The starting design is a 92-residue minibinder whose second helix lies across a largely helical face of its target, the DNA sulfur modification protein DndE from Pseudomonadota, with the first and third helices adding contacts. All structures and binding effects described here come from computation rather than experiment.

Target sequence: MTIDNVRVSKQGRDQLSRLKARTGIGQWNILCRWALCISLAEEGNPRAVAGGERPIEMTWRTFGGEYADVYLAMITERCAHDGLELSPSVLSEQLHAHIHRGIGYLAGDPSIKSIDHLIQKALAVSHGDRAPT

Starting binder sequence: MDRLKKLMKKFAKYIKEFPKLSRPDDEEFIKLVLAFFMLLNAVSALQEYERNGKDNYSPSERGKSIEQALDQLGQITDRLERLLKRRKEKKK

A model of the two together, with the target as the first chain:
């Protein structure tokens, strides 16, 4: 069983809207991919996303594009590293938790004002920020 | 454009290893893959960029930012290649 959809909470949508205004990135799938990657590079387990409305919804294929299988492998590896069950429900829950945590990190980081600042963030990930233990 | 296609082919070769790997021990590999995807999505965004009021890209500034991202993608690809070669040598 794979993940069927990526859904973003009302709070997450508002945060993504601010990120869109700051960076000029108009594609929700691109912002959510960035959010996932930032969260996967961070320590600690993200909190579960509270129930409620999901004003943004995209199919798994829209989210992952050509590399949907790799994104699935990345969340699966992270769950295994965190000692979590690898069931479809846990994978989906963790994917959404990571995406929402990443959205929060990006929206809450005042230095993220352009695509160039996101490029610098990627460089930081490549050079030394630790994967979660 | 030709440069991005070359980098994507190399990356696709290396990333096929990721879904099949049972080795959680290589934090450098994971970090490089994450950074590659972040940079790839930045290039995609720059290619389809819509301006906002805080950050305006002229055609030449957009091209410069894309070139910088491509340089970094190349460096990550080289690091991935070296890492995978090192692992193959250790398995012998």
């Amino acid at each position: 069983m794979t993940i069927d959809n990526v859904r973003v909470s009302k709070q997450g949508r508002d945060q993504l809207s601010r990120l869109k205004a700051r960076t000029g990135i108009g594609q929700w799938n691109i912002l959510c991919r960035w959010a996932l990657c930032i969260s996967l590079a961070e320590e600690g387990n993200p909190r579960a996303v509270a129930g409620g409305e999901r004003p943004i919804e995209m199919t798994w294929r829209t989210f992952g594009g050509e590399y949907a299988d790799v994104y699935l492998a990345m969340i699966t590896e992270r769950c295994a590293h965190d000692g979590l069950e690898l069931s479809p429900s846990v994978l989906s829950e963790q994917l959404h938790a990571h995406i929402h945590r990443g959205i929060g990190y990006l929206a809450g980081d005042p230095s993220i004002k352009s695509i160039d600042h996101l490029i610098q963030k990627a460089l930081a990930v490549s050079h030394g920020d630790r994967a979660p233990t | 454009m030709d440069r991005l296609k070359k980098l994507m082919k190399k990356f696709a070769k290396y990333i096929k290893e990721f879904p099949k790997l049972s080795r959680p021990d290589d934090e450098e590999f994971i970090k490089l893959v994450l950074a590659f995807f972040m940079l790839l999505n930045a290039v995609s965004a720059l290619q389809e960029y819509e301006r906002n009021g805080k950050d305006n890209y002229s055609p030449s500034e957009r091209g410069k930012s894309i070139e910088q991202a491509l340089d970094q993608l190349g460096q990550i690809t080289d690091r991935l290649e070296r890492l995978l070669k090192r692992r193959k040598e250790k398995k012998k």

On binder helix 2, Leu34, Phe37, Met38 and Leu39 cover a nonpolar target surface that includes Trp34, Cys37, Val70, Met74 and Ala122, while binder Asn41 hydrogen-bonds to target Arg33 and Tyr71. Helix 1 rests against target Tyr67, Val70 and Met74, and helix 3 reaches target Asp116, Leu123 and Ser126. Each trial edits the running best, initially this design, and is compared with it.

Trial 1 makes Leu34Tyr/Ser65Gln/Gln72Ile. Binder Leu34 contacts target Cys37, Leu40, Ala41 and Met74, Ser65 hydrogen-bonds to target Asp116, and Gln72 meets target Leu123. The result is a predicted gain, and all three edits are carried forward. Tyr34 keeps most of the leucine's partners, while Gln65 and Ile72 only graze the target. Elsewhere, binder Arg23 gains a hydrogen bond to the backbone of target Leu40, and binder Gln68 settles against target Ile119, though some other contacts lapse. The broad tyrosine ring may suit its nonpolar patch, but no single edit can be credited.

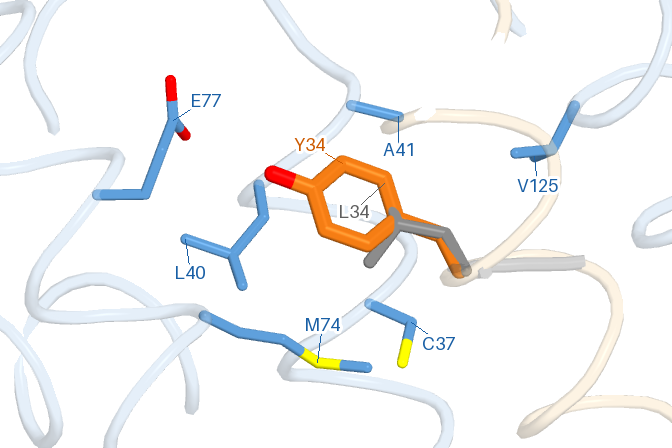
Leu34Tyr is shown near target Cys37, Leu40, Ala41 and Met74, with the old side chain gray, the new one orange and target residues blue. Dashes in these pictures mark polar contacts in a single prediction; the text goes by what most predictions agree on, which may be fewer bonds.

Trial 2 makes Leu39Phe on helix 2, where the leucine sits against target Ile119 and Ala122. By the model, this variant is far less likely to bind. It cannot be placed reliably on the target, so its contacts are unknown. A rigid ring may be too bulky for the space between the helices.

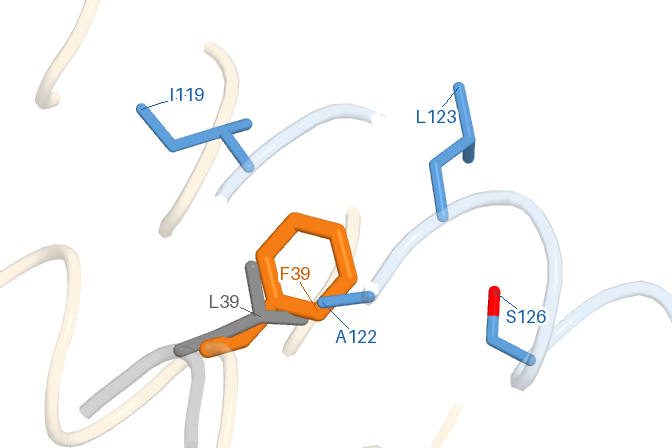
Leu39Phe is shown beside target Ile119, Ala122, Leu123 and Ser126.

Trial 3 combines Met8Thr/Ile30Lys/Lys92Gln. Met8 on helix 1 touches target Tyr67, Ile30 on helix 2 touches target Glu77, and the terminal Lys92 has no lasting partner. A large predicted loss follows. The binder shifts, with Thr8 against target Tyr67 and Val70, Lys30 only brushing target Glu43 and His81, and Gln92 still free. Binder Phe11 gains contact with target Val70 and Met74, but Phe18 leaves target Ala73 and Met74, and binder Arg23 loses its hydrogen bond. The altered seating may explain the loss, though the responsible edit is unclear.

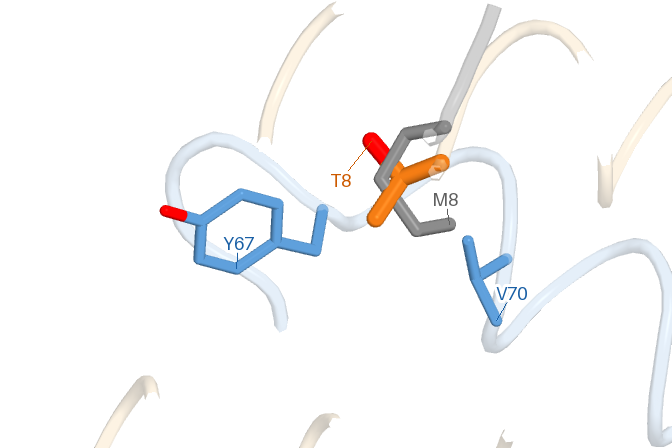
Met8Thr is shown near target Tyr67 and Val70, with the old binder laid onto the new pose.

Trial 4 makes Arg23Gly in the loop between helices 1 and 2. The arginine hydrogen-bonds to the backbone of target Leu40, forms a salt bridge with target Glu77 and lies against target His81, close to the like-charged target Arg78. The edit is expected to reduce affinity sharply. Gly23 makes no sustained contact, and binder Ala35 and Asn41 each lose a packing partner. The arginine's reach and charge probably anchor this edge despite the nearby positive charge, and glycine may also loosen the loop.

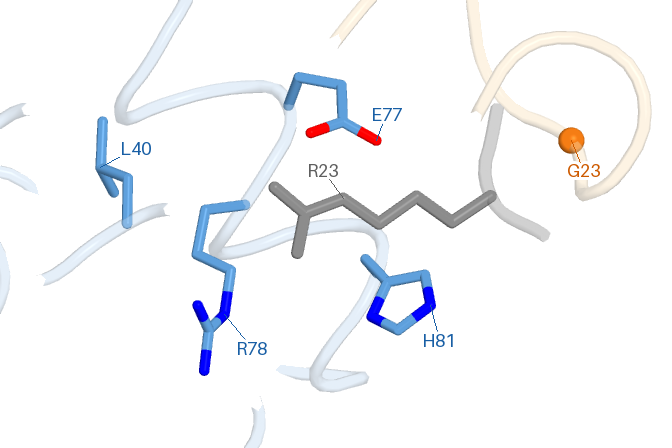
Arg23Gly is shown with target Leu40, Glu77, Arg78 and His81.

Trial 5 introduces Leu39Thr/Leu40Val/Asn56His. Binder Leu39 contacts target Ile119 and Ala122, binder Leu40 contacts target Tyr67, and loop residue Asn56 skims target Ala21 through Gly24. The predicted loss is large, and no dependable binding arrangement emerges. Threonine and valine are shorter than leucine and branch next to the backbone, which could weaken both the packing and helix 2 itself, but their effects cannot be separated from that of His56.

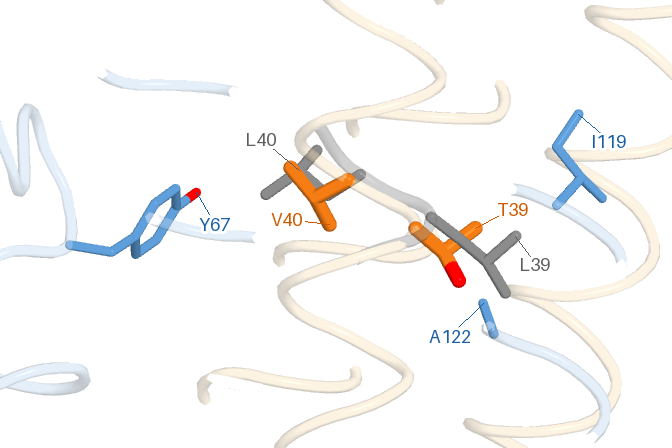
Leu39Thr and Leu40Val are shown near target Tyr67, Ile119 and Ala122, with the variant laid onto the earlier design's pose.

Trial 6 changes all three helices with Ile15Phe/Met38Val/Ala69Gln. Ile15 touches target Val70, and Ala69 touches target Ile119. Met38 nestles among target Trp34, Cys37, Ile38, Lys121, Ala122 and Val125, its backbone hydrogen-bonded to the tryptophan. The model rates the variant much less likely to bind and leaves its position uncertain. Valine may underfill the methionine's site, or the two larger residues may crowd theirs.

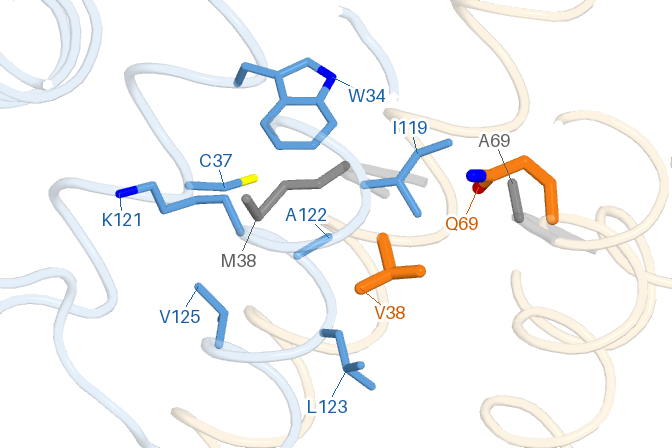
Met38Val and Ala69Gln are shown near target Trp34, Cys37, Ile119 and Ala122, with the variant laid onto the earlier design's pose.

Trial 7 makes Tyr57Thr in the loop before helix 3. In the running best, the tyrosine lies against target Thr23 and Ile115 and hydrogen-bonds to their backbones. Predicted affinity is essentially unchanged, and the edit is not kept. Thr57 has no persistent target contact, and the binder also loses the Arg23 hydrogen bond and the contact of Gln68 with target Ile119. The contacts do not explain this tolerance, although exposed hydrogen bonds often add little because water competes for them.

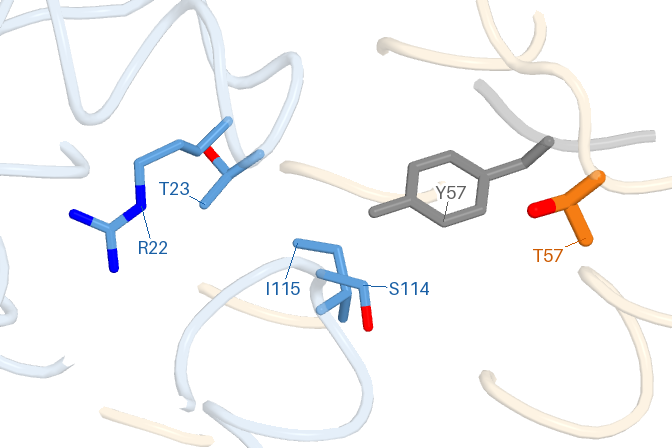
Tyr57Thr is shown beside target Arg22, Thr23, Ser114 and Ile115.

Trial 8 reverses a charge on helix 3 with Arg79Glu, where the arginine hydrogen-bonds to the backbone of target Ser126. This gives a large predicted loss. Glu79 does not engage the target, binder Ile30 and Ala35 lose contact with target Glu77 and Val125, respectively, and binder Arg23 loses its hydrogen bond. Glutamate cannot donate a hydrogen bond to a backbone carbonyl, so the edit plausibly releases a tether.

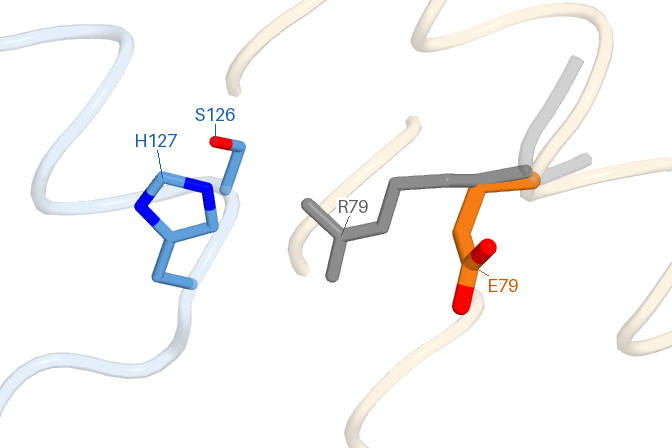
Arg79Glu is shown next to target Ser126 and His127.

Trial 9 makes Ala42Leu on helix 2, where the alanine scarcely reaches target Trp34, Ile115 and Ile119. The edit is expected to enhance affinity and joins the running best. Leu42 fits against all three residues and target Leu118 as well, although binder Asn41 loses contact with target Ile30. The larger side chain most likely fills a hydrophobic hollow that a methyl group leaves open, while remaining well suited to a helix.

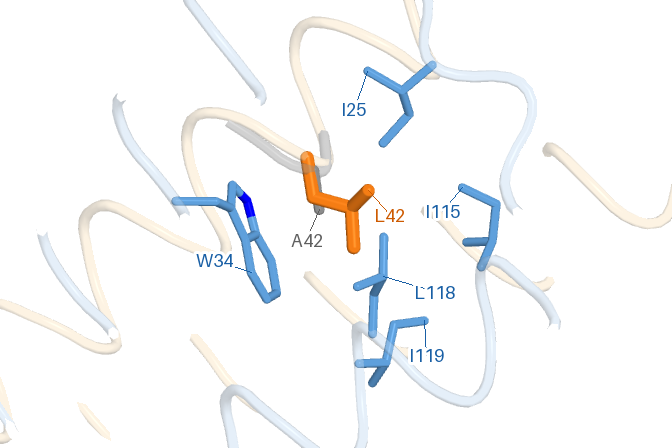
Ala42Leu is shown among target Ile25, Trp34, Ile115, Leu118 and Ile119.

Trial 10 makes Pro19Tyr on helix 1, where the proline lightly touches target Ala73. The variant is less likely to bind, by the model. Tyr19 rests on that alanine, but binder Phe18 loses target Ala73 and Met74, and binder Ile15 loses target Tyr67. The new ring appears to displace more useful packing, and an added hydrogen bond from binder Arg79 to target Ser126 does not seem to compensate.

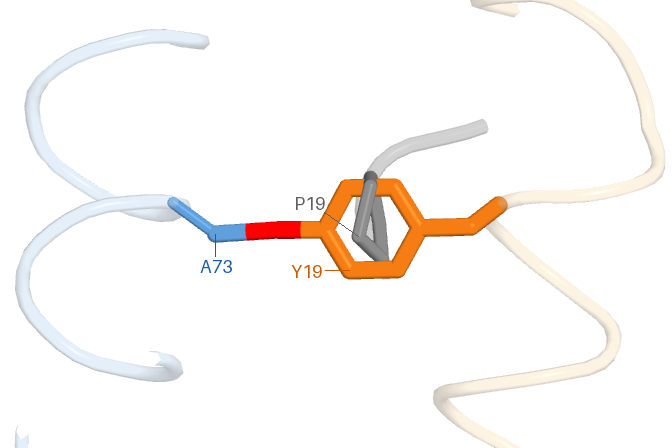
Pro19Tyr is shown beside target Ala73.

Trial 11 makes Gln68Glu on helix 3, where the glutamine leans on target Ile119. The outcome is a predicted loss. Glu68 retains that contact but brings a negative charge close to target Asp116, and binder Arg23 packs less closely with target Glu77. Since glutamine and glutamate are nearly the same shape, repulsion is the likely cause.

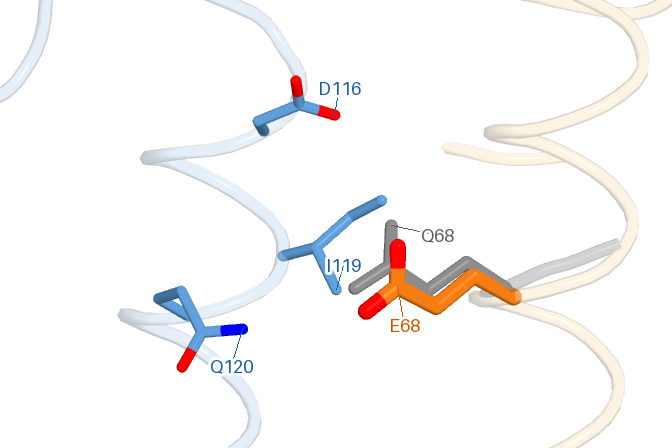
Gln68Glu is shown with target Asp116, Ile119 and Gln120.

Trial 12 applies Arg79Glu to the running best that now carries Leu42, in which the arginine still bonds to the backbone of target Ser126. Again the edit is expected to reduce affinity greatly. Glu79 finds no stable partner, and target Glu77 loses its packing with binder Arg23 and Ile30, along with the salt bridge. The repeated result suggests that Arg79 helps seat distant parts of the interface.

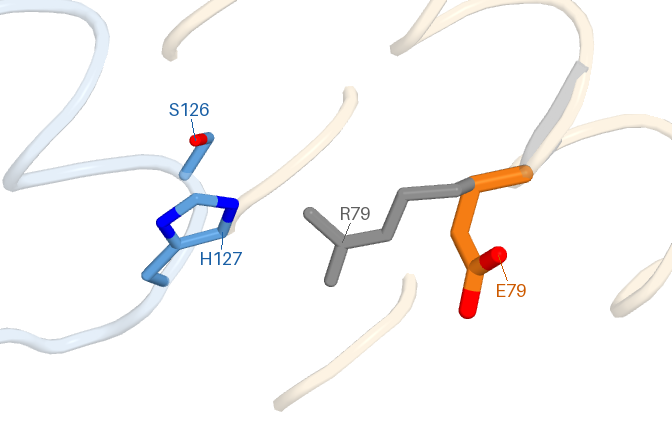
Arg79Glu is shown near target Ser126 and His127.

Trial 13 makes Lys31Asn on helix 2, where the lysine has only glancing contact with target Ala41, Val125, Ser126 and Gly128. The predicted loss is large, with no trustworthy placement of the binder. Such light contacts do not account for this. Asparagine's lower helix propensity or the removal of a positive charge might contribute.

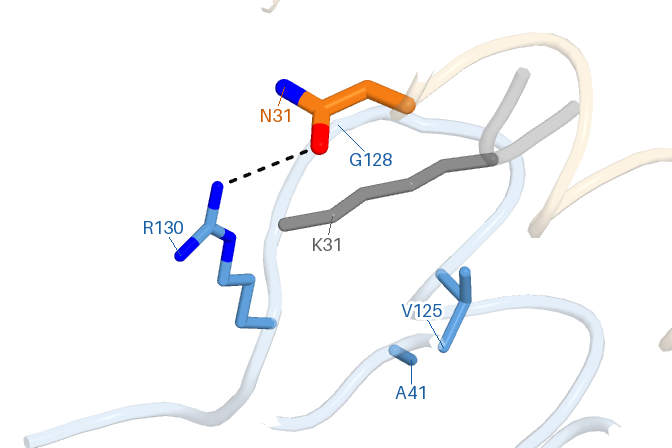
Lys31Asn is shown with target Ala41, Val125, Gly128 and Arg130.

Trial 14 makes Ile76Leu on helix 3, where the isoleucine abuts target Ser126. By the model, binding becomes far less likely, and the complex has no well-defined geometry. The two side chains differ only in branching, so precise shape may matter here, either against the target or within the binder, but the contacts leave this unresolved.

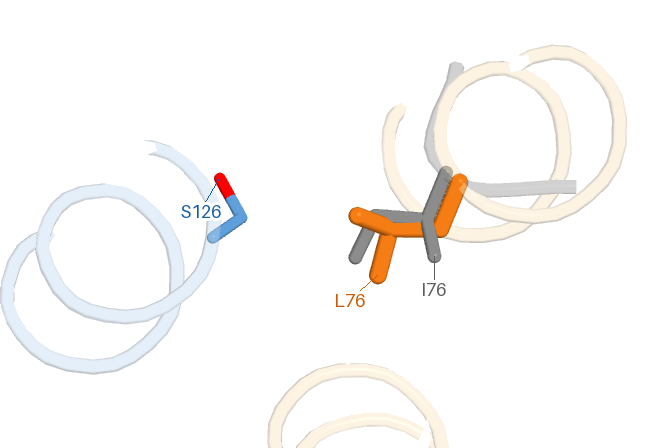
Ile76Leu is shown beside target Ser126, with the variant laid onto the earlier design's pose.

Trial 15 combines Leu21Arg/Tyr34Trp/Asn41Lys. Loop residue Leu21 grazes target Glu77, Tyr34 covers target Cys37, Leu40, Ala41 and Met74, and Asn41 hydrogen-bonds to target Arg33 and Tyr71. Together the edits are expected to reduce affinity severely, and no new contacts can be assigned with confidence. Lysine could be repelled by target Arg33, and tryptophan could overfill the tyrosine's site, but none of the three edits is tested alone.

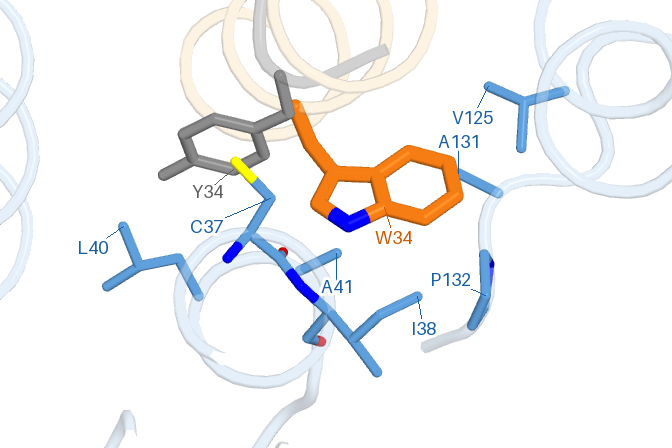
Tyr34Trp is shown near target Cys37, Ile38, Leu40, Ala41 and Val125.

Trial 16 makes Met38His, replacing the side chain enclosed by target Trp34, Cys37, Ile38, Ala122 and Val125. A large predicted loss results, and the model finds no convincing way to seat the binder. A rigid, polar ring is probably a poor substitute for a flexible nonpolar chain in this pocket. A need for such a chain would also fit the result with valine in trial 6.

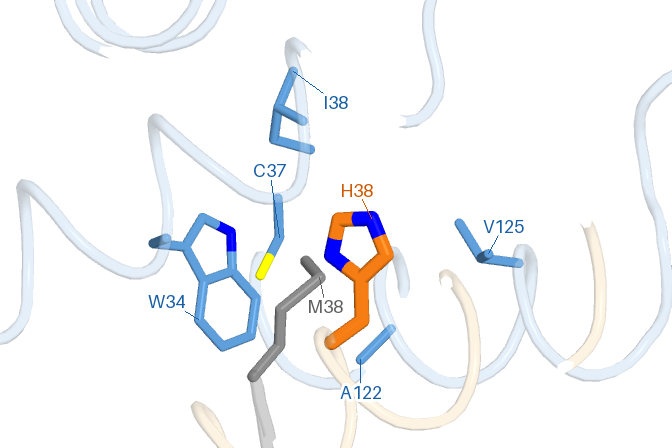
Met38His is shown among target Trp34, Cys37, Ile38, Ala122 and Val125.

Trial 17 makes Leu40Met on helix 2, where the leucine lies against target Tyr67. Expected affinity stays about level, and the running best is retained. Met40 touches the same tyrosine, suggesting that either of these similarly sized nonpolar side chains serves here.

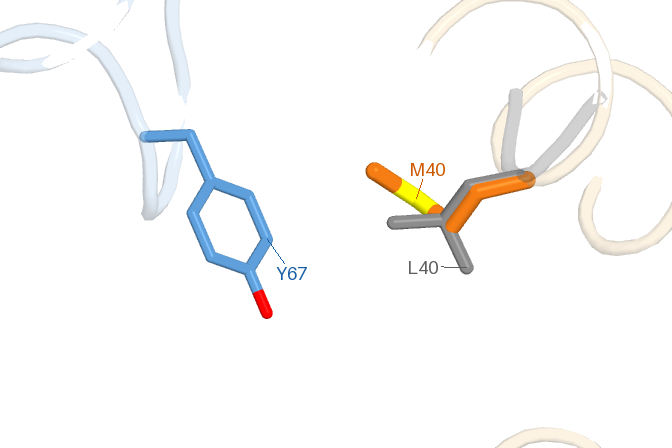
Leu40Met is shown beside target Tyr67.

The best design overall is that of trial 9, which carries Leu34Tyr/Ala42Leu/Ser65Gln/Gln72Ile and represents a large predicted gain over the start.

Final binder sequence: MDRLKKLMKKFAKYIKEFPKLSRPDDEEFIKLVYAFFMLLNLVSALQEYERNGKDNYSPSERGKQIEQALDILGQITDRLERLLKRRKEKKK

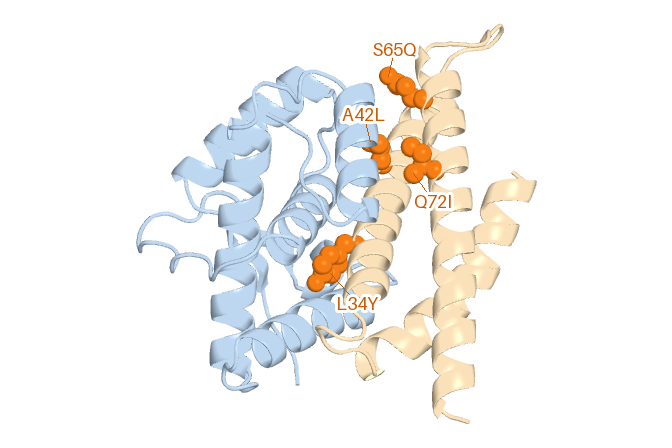
The whole final complex is shown with the target pale blue, the binder pale orange and the side chains that differ from the start as orange spheres.

The predictions favor a binder whose central helix presents closely fitted nonpolar side chains to DndE. The clearest preferences are leucine at binder position 42, against target Trp34, Ile115, Leu118 and Ile119, methionine at 38 in the adjoining pocket, and leucine at 39 against target Ala122. Binder position 40 accepts leucine or methionine. The best design also uses Phe18, Tyr34 and Phe37 around target Met74, Asn41 to hydrogen-bond with target Arg33 and Tyr71, and Gln65 to bond with target Asp116, although their individual contributions are untested. Around this core, the predictions favor arginine at binder 23, for target Glu77 and the backbone of target Leu40, and at binder 79, for the backbone of target Ser126. They also favor keeping binder Lys31 and Ile76, for less evident reasons, whereas Tyr57 appears replaceable. On the binder, they disfavor aromatic bulk at 19 or 39, a polar ring at 38, removal of either arginine, and a negative charge at 68 beside target Asp116.